Reshaping a nanobody interface against a CENP-V/GFA domain protein

A surface that mixes exposed backbone, charged side chains and small nonpolar patches poses an awkward chemical problem: a binder has to cover the nonpolar parts while compensating the polar groups for the water they lose. The site examined here was of this kind, formed by a short helix and neighboring strands and loops of a CENP-V/GFA domain-containing protein from Pseudomonadota. Every structure and binding effect described was computed rather than measured.

The target sequence, possibly a single domain of the protein, was: MTERTGGCACGAIKFRITAPFMGVGVCHCTDCQKATGGAPNYVALAPEASFEITQGEVKVYRSKGDSGKEVGRAFCPECGTPLWSKPAPFVAVKLGALDDNADLTPNLHLYTASAAPWHLMHEGIPAFPKMPPPLPQGE

The starting nanobody sequence was: EVQLVESGGGLVQPGGSLTLSCAASGFTFSEYLMAWYRQAPGKKRELVAFIDSDDEIVYMDSVKGRFTISRDNAKNSVYLQMNSLRAEDTAVYYCAAQDTTTMRKSWGQGTLVTVSS

Predicted complex (target, then binder):
Amino acid sequence: MTERTGGCACGAIKFRITAPFMGVGVCHCTDCQKATGGAPNYVALAPEASFEITQGEVKVYRSKGDSGKEVGRAFCPECGTPLWSKPAPFVAVKLGALDDNADLTPNLHLYTASAAPWHLMHEGIPAFPKMPPPLPQGE
Amino acid sequence: EVQLVESGGGLVQPGGSLTLSCAASGFTFSEYLMAWYRQAPGKKRELVAFIDSDDEIVYMDSVKGRFTISRDNAKNSVYLQMNSLRAEDTAVYYCAAQDTTTMRKSWGQGTLVTVSS
């Protein structure tokens, strides 16, 4: 069983994930660009129940996304580190918030229609102008 | 404050069925994610299935097609219907409630399921 850990830059927030990631996505939407302060948002998806905070309390910035649904973006209130968002029933964990992410490789692009033209794209993986079609759930 | 009480465990033959129940109190039940975990002897506790506050359901691969999770918000209860049981399903099954804002969990004391071969 692979356990992942992570937290913020100042150490006030710590969390863990106790199930394998379902994928590593690169979201190019303009909200994600603003949330990272740069190019796209790199996230690992985990089942919501497998994610838990082990130390500290986050602050959540809530806004409406392109779908009109509210999106909560969690960050450390002390140092500002962006940590995760919750597209239920999953948690999208920022790759930079993980303690060890060297083995993680993106396997899809989202919202490439708004991708920054100066950002070099990972090649050879599926890319969608907006959200991909929903994945089939197991039986 | 938060209390979770599992029931329905027992001894069952391979291929048999059991229904686990978890009665919850001390929180607004409809606003929490409810999950089942299990821990076999000598192994780490593992997620089995969950149903979130929006009634979205996720099953781990090891139980897909055999187990069904459901919740009854009027009775503050979550259930796990286990069908086609196998020896490797033998474990203590734990109910968990997760606050979707703080992402913190509360745990029940567990109920033992034994599948004898």

Residues were numbered sequentially along each chain, not by an antibody scheme. All mutations were made in the nanobody, and each round was built on and compared with the best design so far, called the template.

The first round introduced p.Lys105Asn in CDR3, where lysine formed a salt bridge with target Glu52 and a hydrogen bond to the backbone of target Ala49. The modelled interface was essentially unchanged, and the template was kept. Asparagine lay against Glu52 and bonded to it through its own backbone, which may have offset the lost interactions.

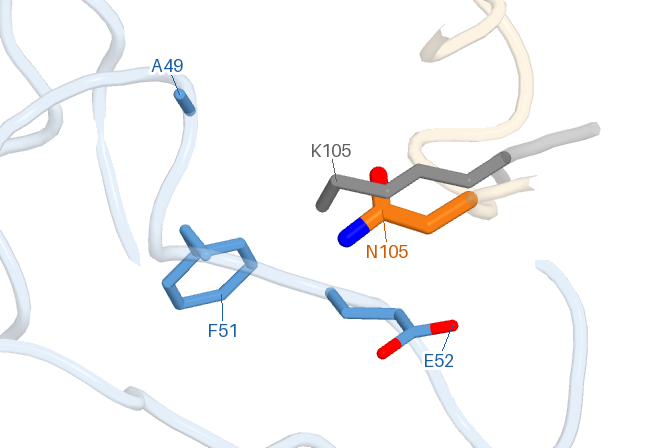
The p.Lys105Asn site, with the old side chain in gray, the new one in orange, and target Ala49, Phe51 and Glu52 in blue. Dashes in these pictures mark polar contacts in a single prediction; the text goes by what most predictions agree on, which may be fewer bonds.

Round two tested p.Met103Leu. This CDR3 methionine rested on target Phe51, Ile53 and Lys86, and its backbone was hydrogen-bonded to that of Ile53. The mutation was computed to be unfavorable and was dropped. No reliable binding pose emerged, but the shorter, branched leucine plausibly fitted less well than a flexible, unbranched chain.

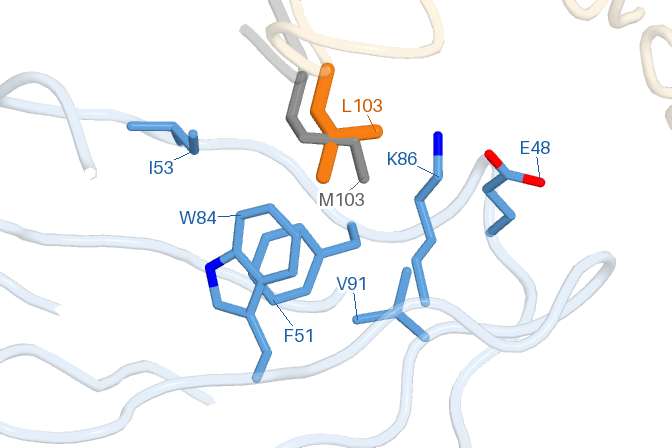
The p.Met103Leu site with nearby target residues, including Phe51, Ile53 and Lys86.

In round three, p.Thr100Ser removed a methyl group from a CDR3 residue whose backbone bonded to target Lys86. Neither gain nor loss was predicted, so threonine stayed. Serine preserved the bond, as expected for a main-chain interaction, although the salt bridge between binder Lys105 and target Glu52 disappeared.

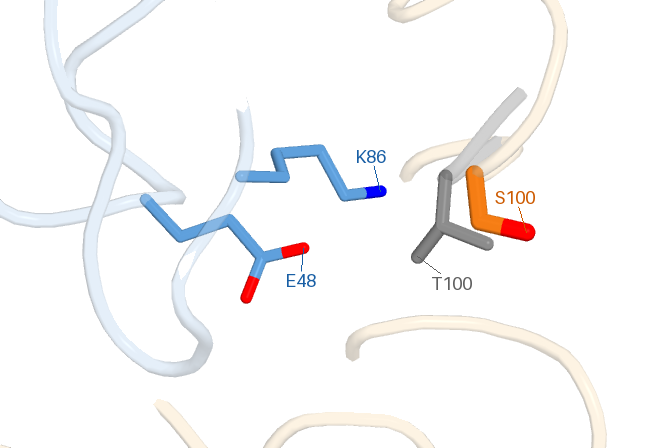
The p.Thr100Ser site beside target Glu48 and Lys86.

Round four turned to CDR1 with p.Leu33Tyr, replacing a leucine that lay against Glu48 and Ala49 of the target helix. A large predicted loss ruled it out. The variant could not be placed confidently on the target, perhaps because the rigid ring needed more room than the helix left.

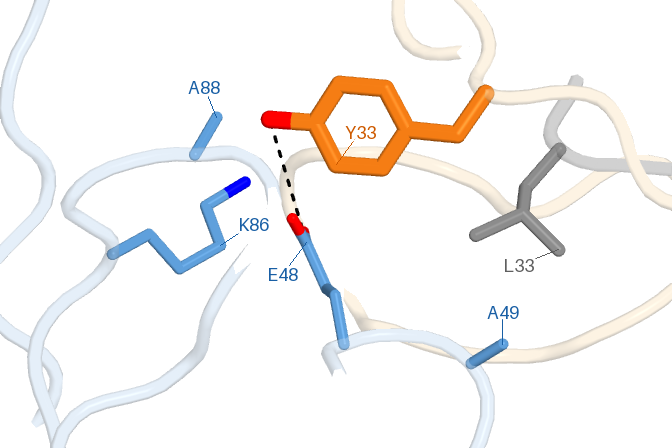
The p.Leu33Tyr site with target Glu48, Ala49, Lys86 and Ala88.

The fifth round reversed a charge in CDR2 through p.Glu56Arg, at a position touching target Pro89. The modelled interface improved, and this variant became the template. Arginine covered both Ala88 and Pro89 of the target loop, while binder Lys64 gained contact with target Gln137. Longer reach probably helped, and removing a negative charge facing a partly acidic site may have contributed, although no new salt bridge appeared.

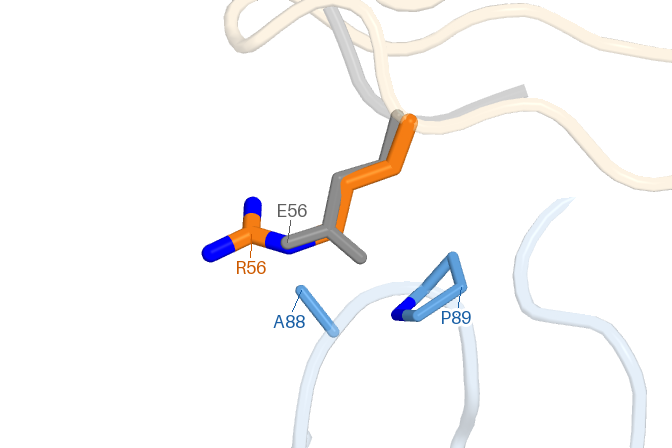
The p.Glu56Arg site beside target Ala88 and Pro89.

Round six applied p.Thr100Ser to the Arg56 template, in which the threonine backbone still bonded to target Lys86. The computed effect was again neutral, and the mutation was not retained. The same bond persisted, suggesting that the methyl group mattered little in this setting.

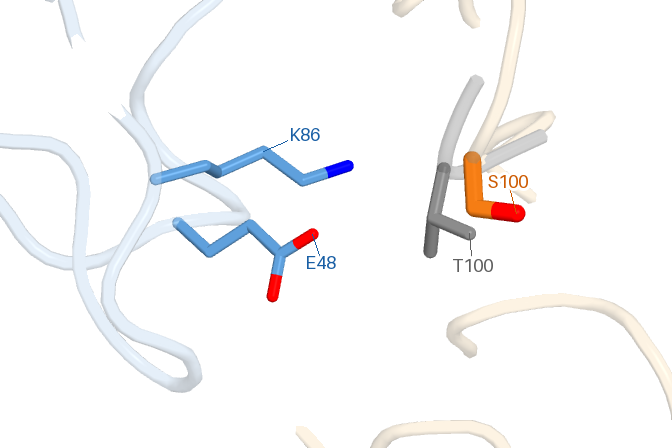
The p.Thr100Ser site in round six, with target Glu48 and Lys86.

Round seven made p.Gln98Tyr in CDR3, where the template's glutamine only grazed target Glu48, Ala49 and Phe51. The result was a predicted gain, and Tyr98 was carried forward. Tyrosine packed against Glu48 and Ala49 and hydrogen-bonded to the backbones of Glu48 and Phe51, while binder Met103 gained contact with target Trp84. The ring seemed to fill underused space while still offering a polar group to the exposed backbone.

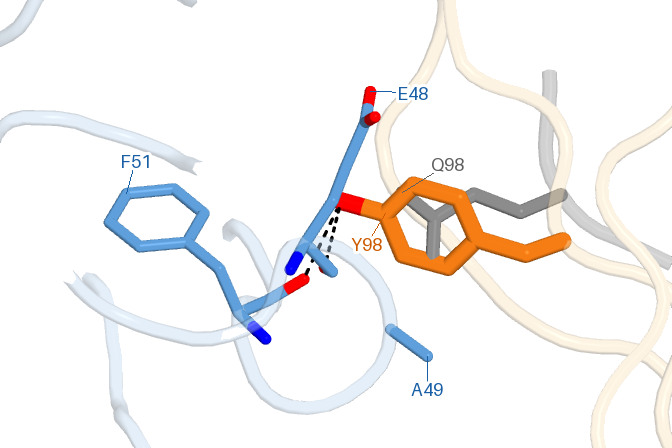
The p.Gln98Tyr site with target Glu48, Ala49 and Phe51.

In round eight, p.Phe50Pro replaced a CDR2 ring that spanned target Pro47, Glu48, Ala49 and Pro89. The modelled interface deteriorated sharply, and phenylalanine was kept. No dependable pose was available to inspect. Proline presumably removed a broad nonpolar contact and, lacking a backbone amide hydrogen, may also have disturbed the binder's own strand.

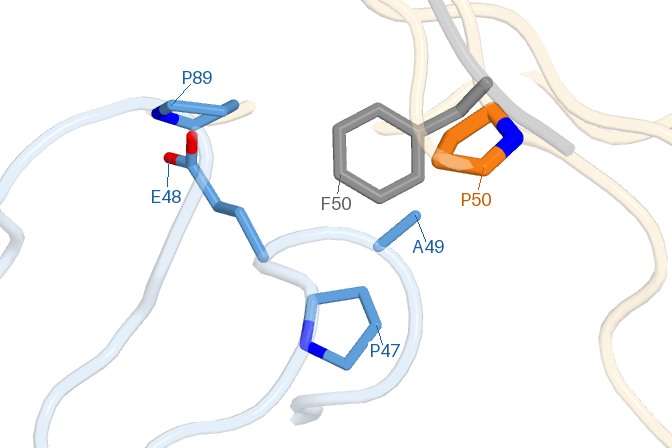
The p.Phe50Pro site with target Pro47, Glu48, Ala49 and Pro89.

Round nine returned to p.Met103Leu, with methionine now contacting target Phe51, Ile53, Trp84, Lys86 and Val91 and still pairing with the Ile53 backbone. The exchange was computed to be strongly unfavorable and was discarded. Again the binding arrangement was uncertain. Losses on both templates suggested that this patch required methionine's shape as well as its hydrophobicity.

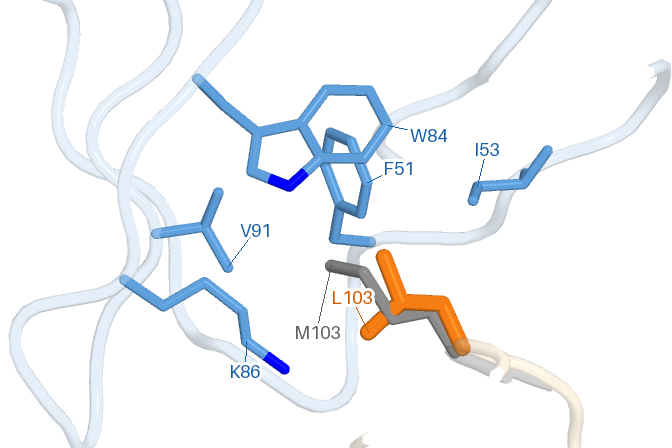
The p.Met103Leu site among target Phe51, Ile53, Trp84, Lys86 and Val91.

The tenth round examined p.Tyr98Asp, at the tyrosine that lay on target Glu48 and Ala49 and bonded to the Glu48 and Phe51 backbones. The predicted loss was large, and the template stood. Aspartate scarcely reached the helix. Binder Leu33 and Leu47 gained contacts with target Ala49 and Ser50, respectively, but binder Arg104 lost its bond to target Ile53, and binder Lys105 its salt bridge. A short carboxylate probably left the space unfilled while placing like charge near target Glu48.

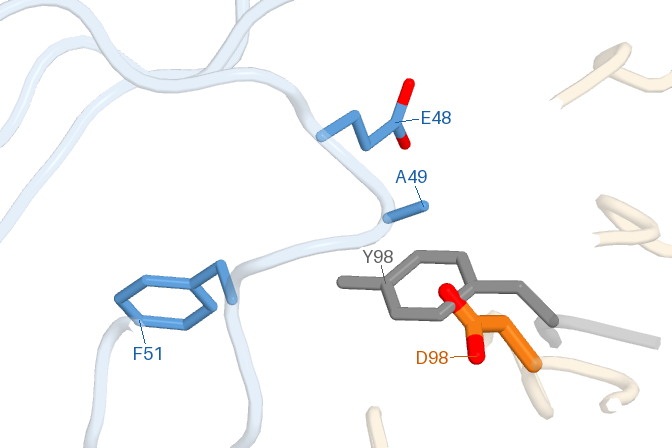
The p.Tyr98Asp site with target Glu48, Ala49 and Phe51.

Round eleven combined p.Thr100Ser and p.Lys105Asn. Threonine had its backbone bond to target Lys86, while lysine bonded to the target Ala49 backbone and lay against target Glu52 in a salt bridge. Together the mutations were computed to be favorable, and both entered the template. Ser100 kept the backbone bond and added a hydrogen bond to target Glu48. Asn105 bonded to the Ala49 backbone, rested against Glu52, and bonded to it through both main chain and side chain. Binder Leu47 lost contact with Ala49. The richer hydrogen bonding may explain the gain, but neither mutation could be credited separately: each had been neutral on earlier templates, and neither was tested alone alongside Tyr98.

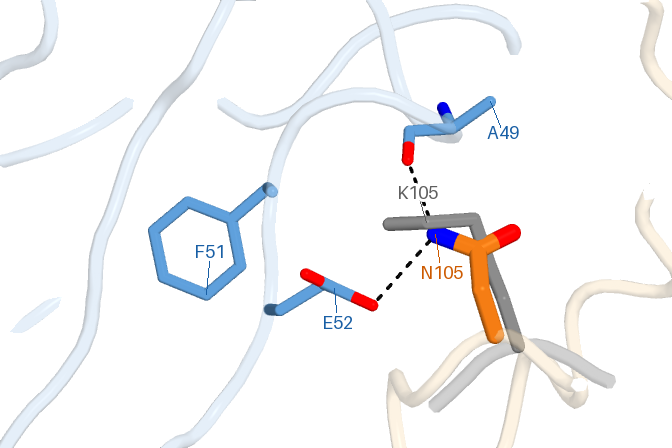
The p.Lys105Asn site in round eleven, with target Ala49, Phe51 and Glu52.

In round twelve, p.Tyr98Gln restored the starting residue where tyrosine contacted target Glu48, Ala49 and Phe51 and bonded to the backbone there. The modelled interface deteriorated markedly, so tyrosine remained. Glutamine kept only the bond to the Phe51 backbone. Also lost were the bonds from binder Ser100 to target Glu48 and from binder Asn105 to target Ala49, along with the contact of binder Met103 with target Val91. The ring therefore appeared to help position the surrounding CDR3 loop.

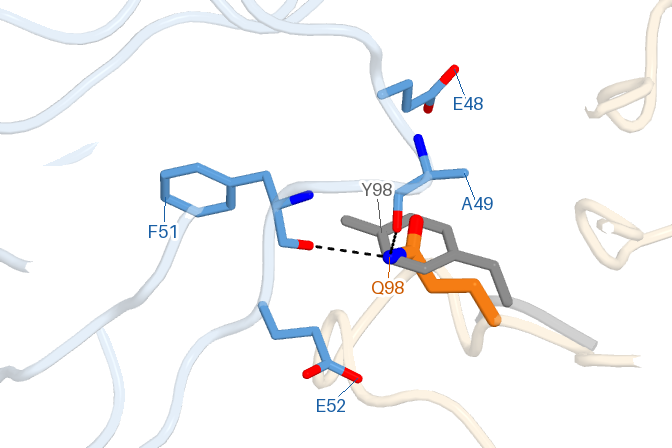
The p.Tyr98Gln site with target Glu48, Ala49, Phe51 and Glu52.

Round thirteen introduced p.Glu31Asp at a CDR1 position with no persistent target contact. Predicted binding held level, and the template was unchanged. Aspartate likewise found no steady partner, consistent with a conservative exchange outside the interface.

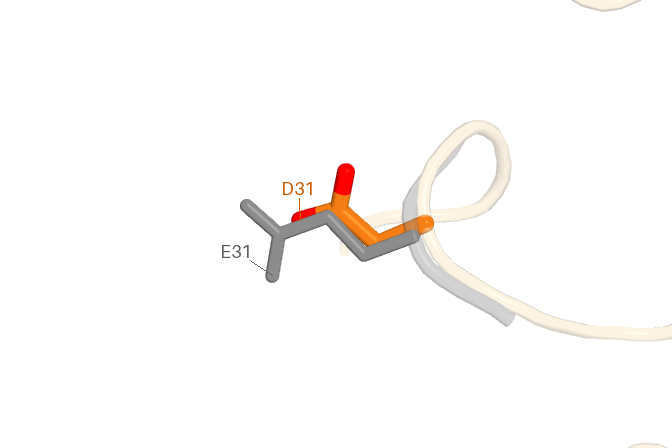
The p.Glu31Asp site, with no target residue close enough to be drawn.

In round fourteen, p.Arg104Lys altered a CDR3 residue that hydrogen-bonded to the backbone of target Ile53. The mutation was computed to be roughly neutral and was not adopted. Lysine only brushed target Glu52 and Ile53, suggesting that the arginine bond contributed little on balance.

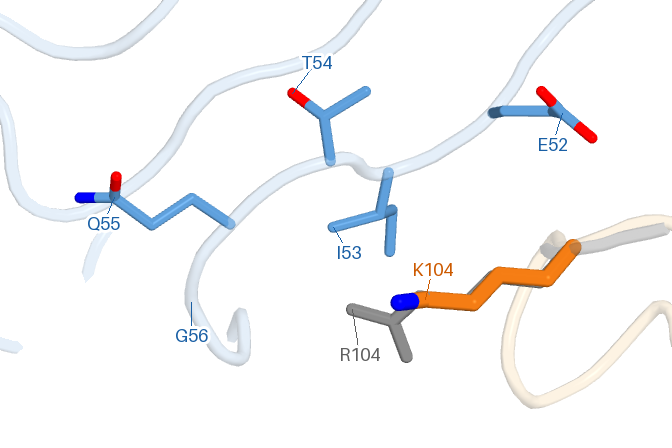
The p.Arg104Lys site beside target residues Glu52 through Gly56.

Round fifteen tested p.Ala35Arg in CDR1, where alanine made only glancing contact with target Ala49. A large loss was predicted, and alanine was retained. No trustworthy pose was obtained; most likely a long, charged side chain could not be accommodated so close to the target helix.

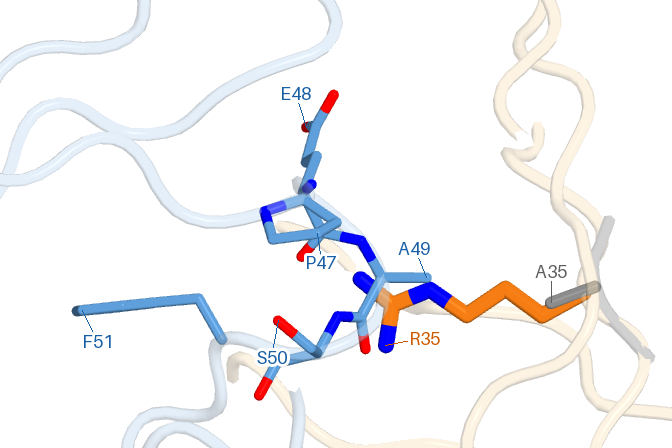
The p.Ala35Arg variant laid onto the template's pose, with target residues Pro47 through Phe51.

The best design overall was the template from round eleven, carrying p.Glu56Arg, p.Gln98Tyr, p.Thr100Ser and p.Lys105Asn. It represented a large predicted gain over the starting nanobody, although its interface was modelled with only moderate confidence.

Its sequence was: EVQLVESGGGLVQPGGSLTLSCAASGFTFSEYLMAWYRQAPGKKRELVAFIDSDDRIVYMDSVKGRFTISRDNAKNSVYLQMNSLRAEDTAVYYCAAYDSTTMRNSWGQGTLVTVSS

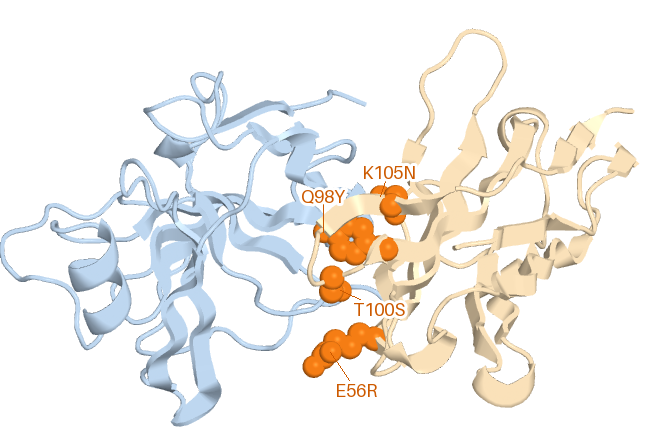
The whole final complex, with the target in pale blue, the binder in pale orange, and side chains that differ from the start as orange spheres.

Taken together, the predictions favored a binder that fitted closely around the target helix and hydrogen-bonded to its exposed backbone and the adjoining strand. The interface was carried by an aromatic, hydrogen-bonding tyrosine at binder position 98, a flexible methionine at 103 on the patch around target Phe51 and Ile53, and a phenylalanine at 50 spanning target Pro47 and Pro89. Arginine was preferred to glutamate at binder position 56, and the small polar pair Ser100 and Asn105 was favored in the presence of Tyr98. Binder positions 31 and 104 tolerated conservative exchanges. The predictions argued against enlarging binder Leu33 to tyrosine or Ala35 to arginine, and against proline at 50, branched leucine at 103, and aspartate or glutamine in place of the ring at 98.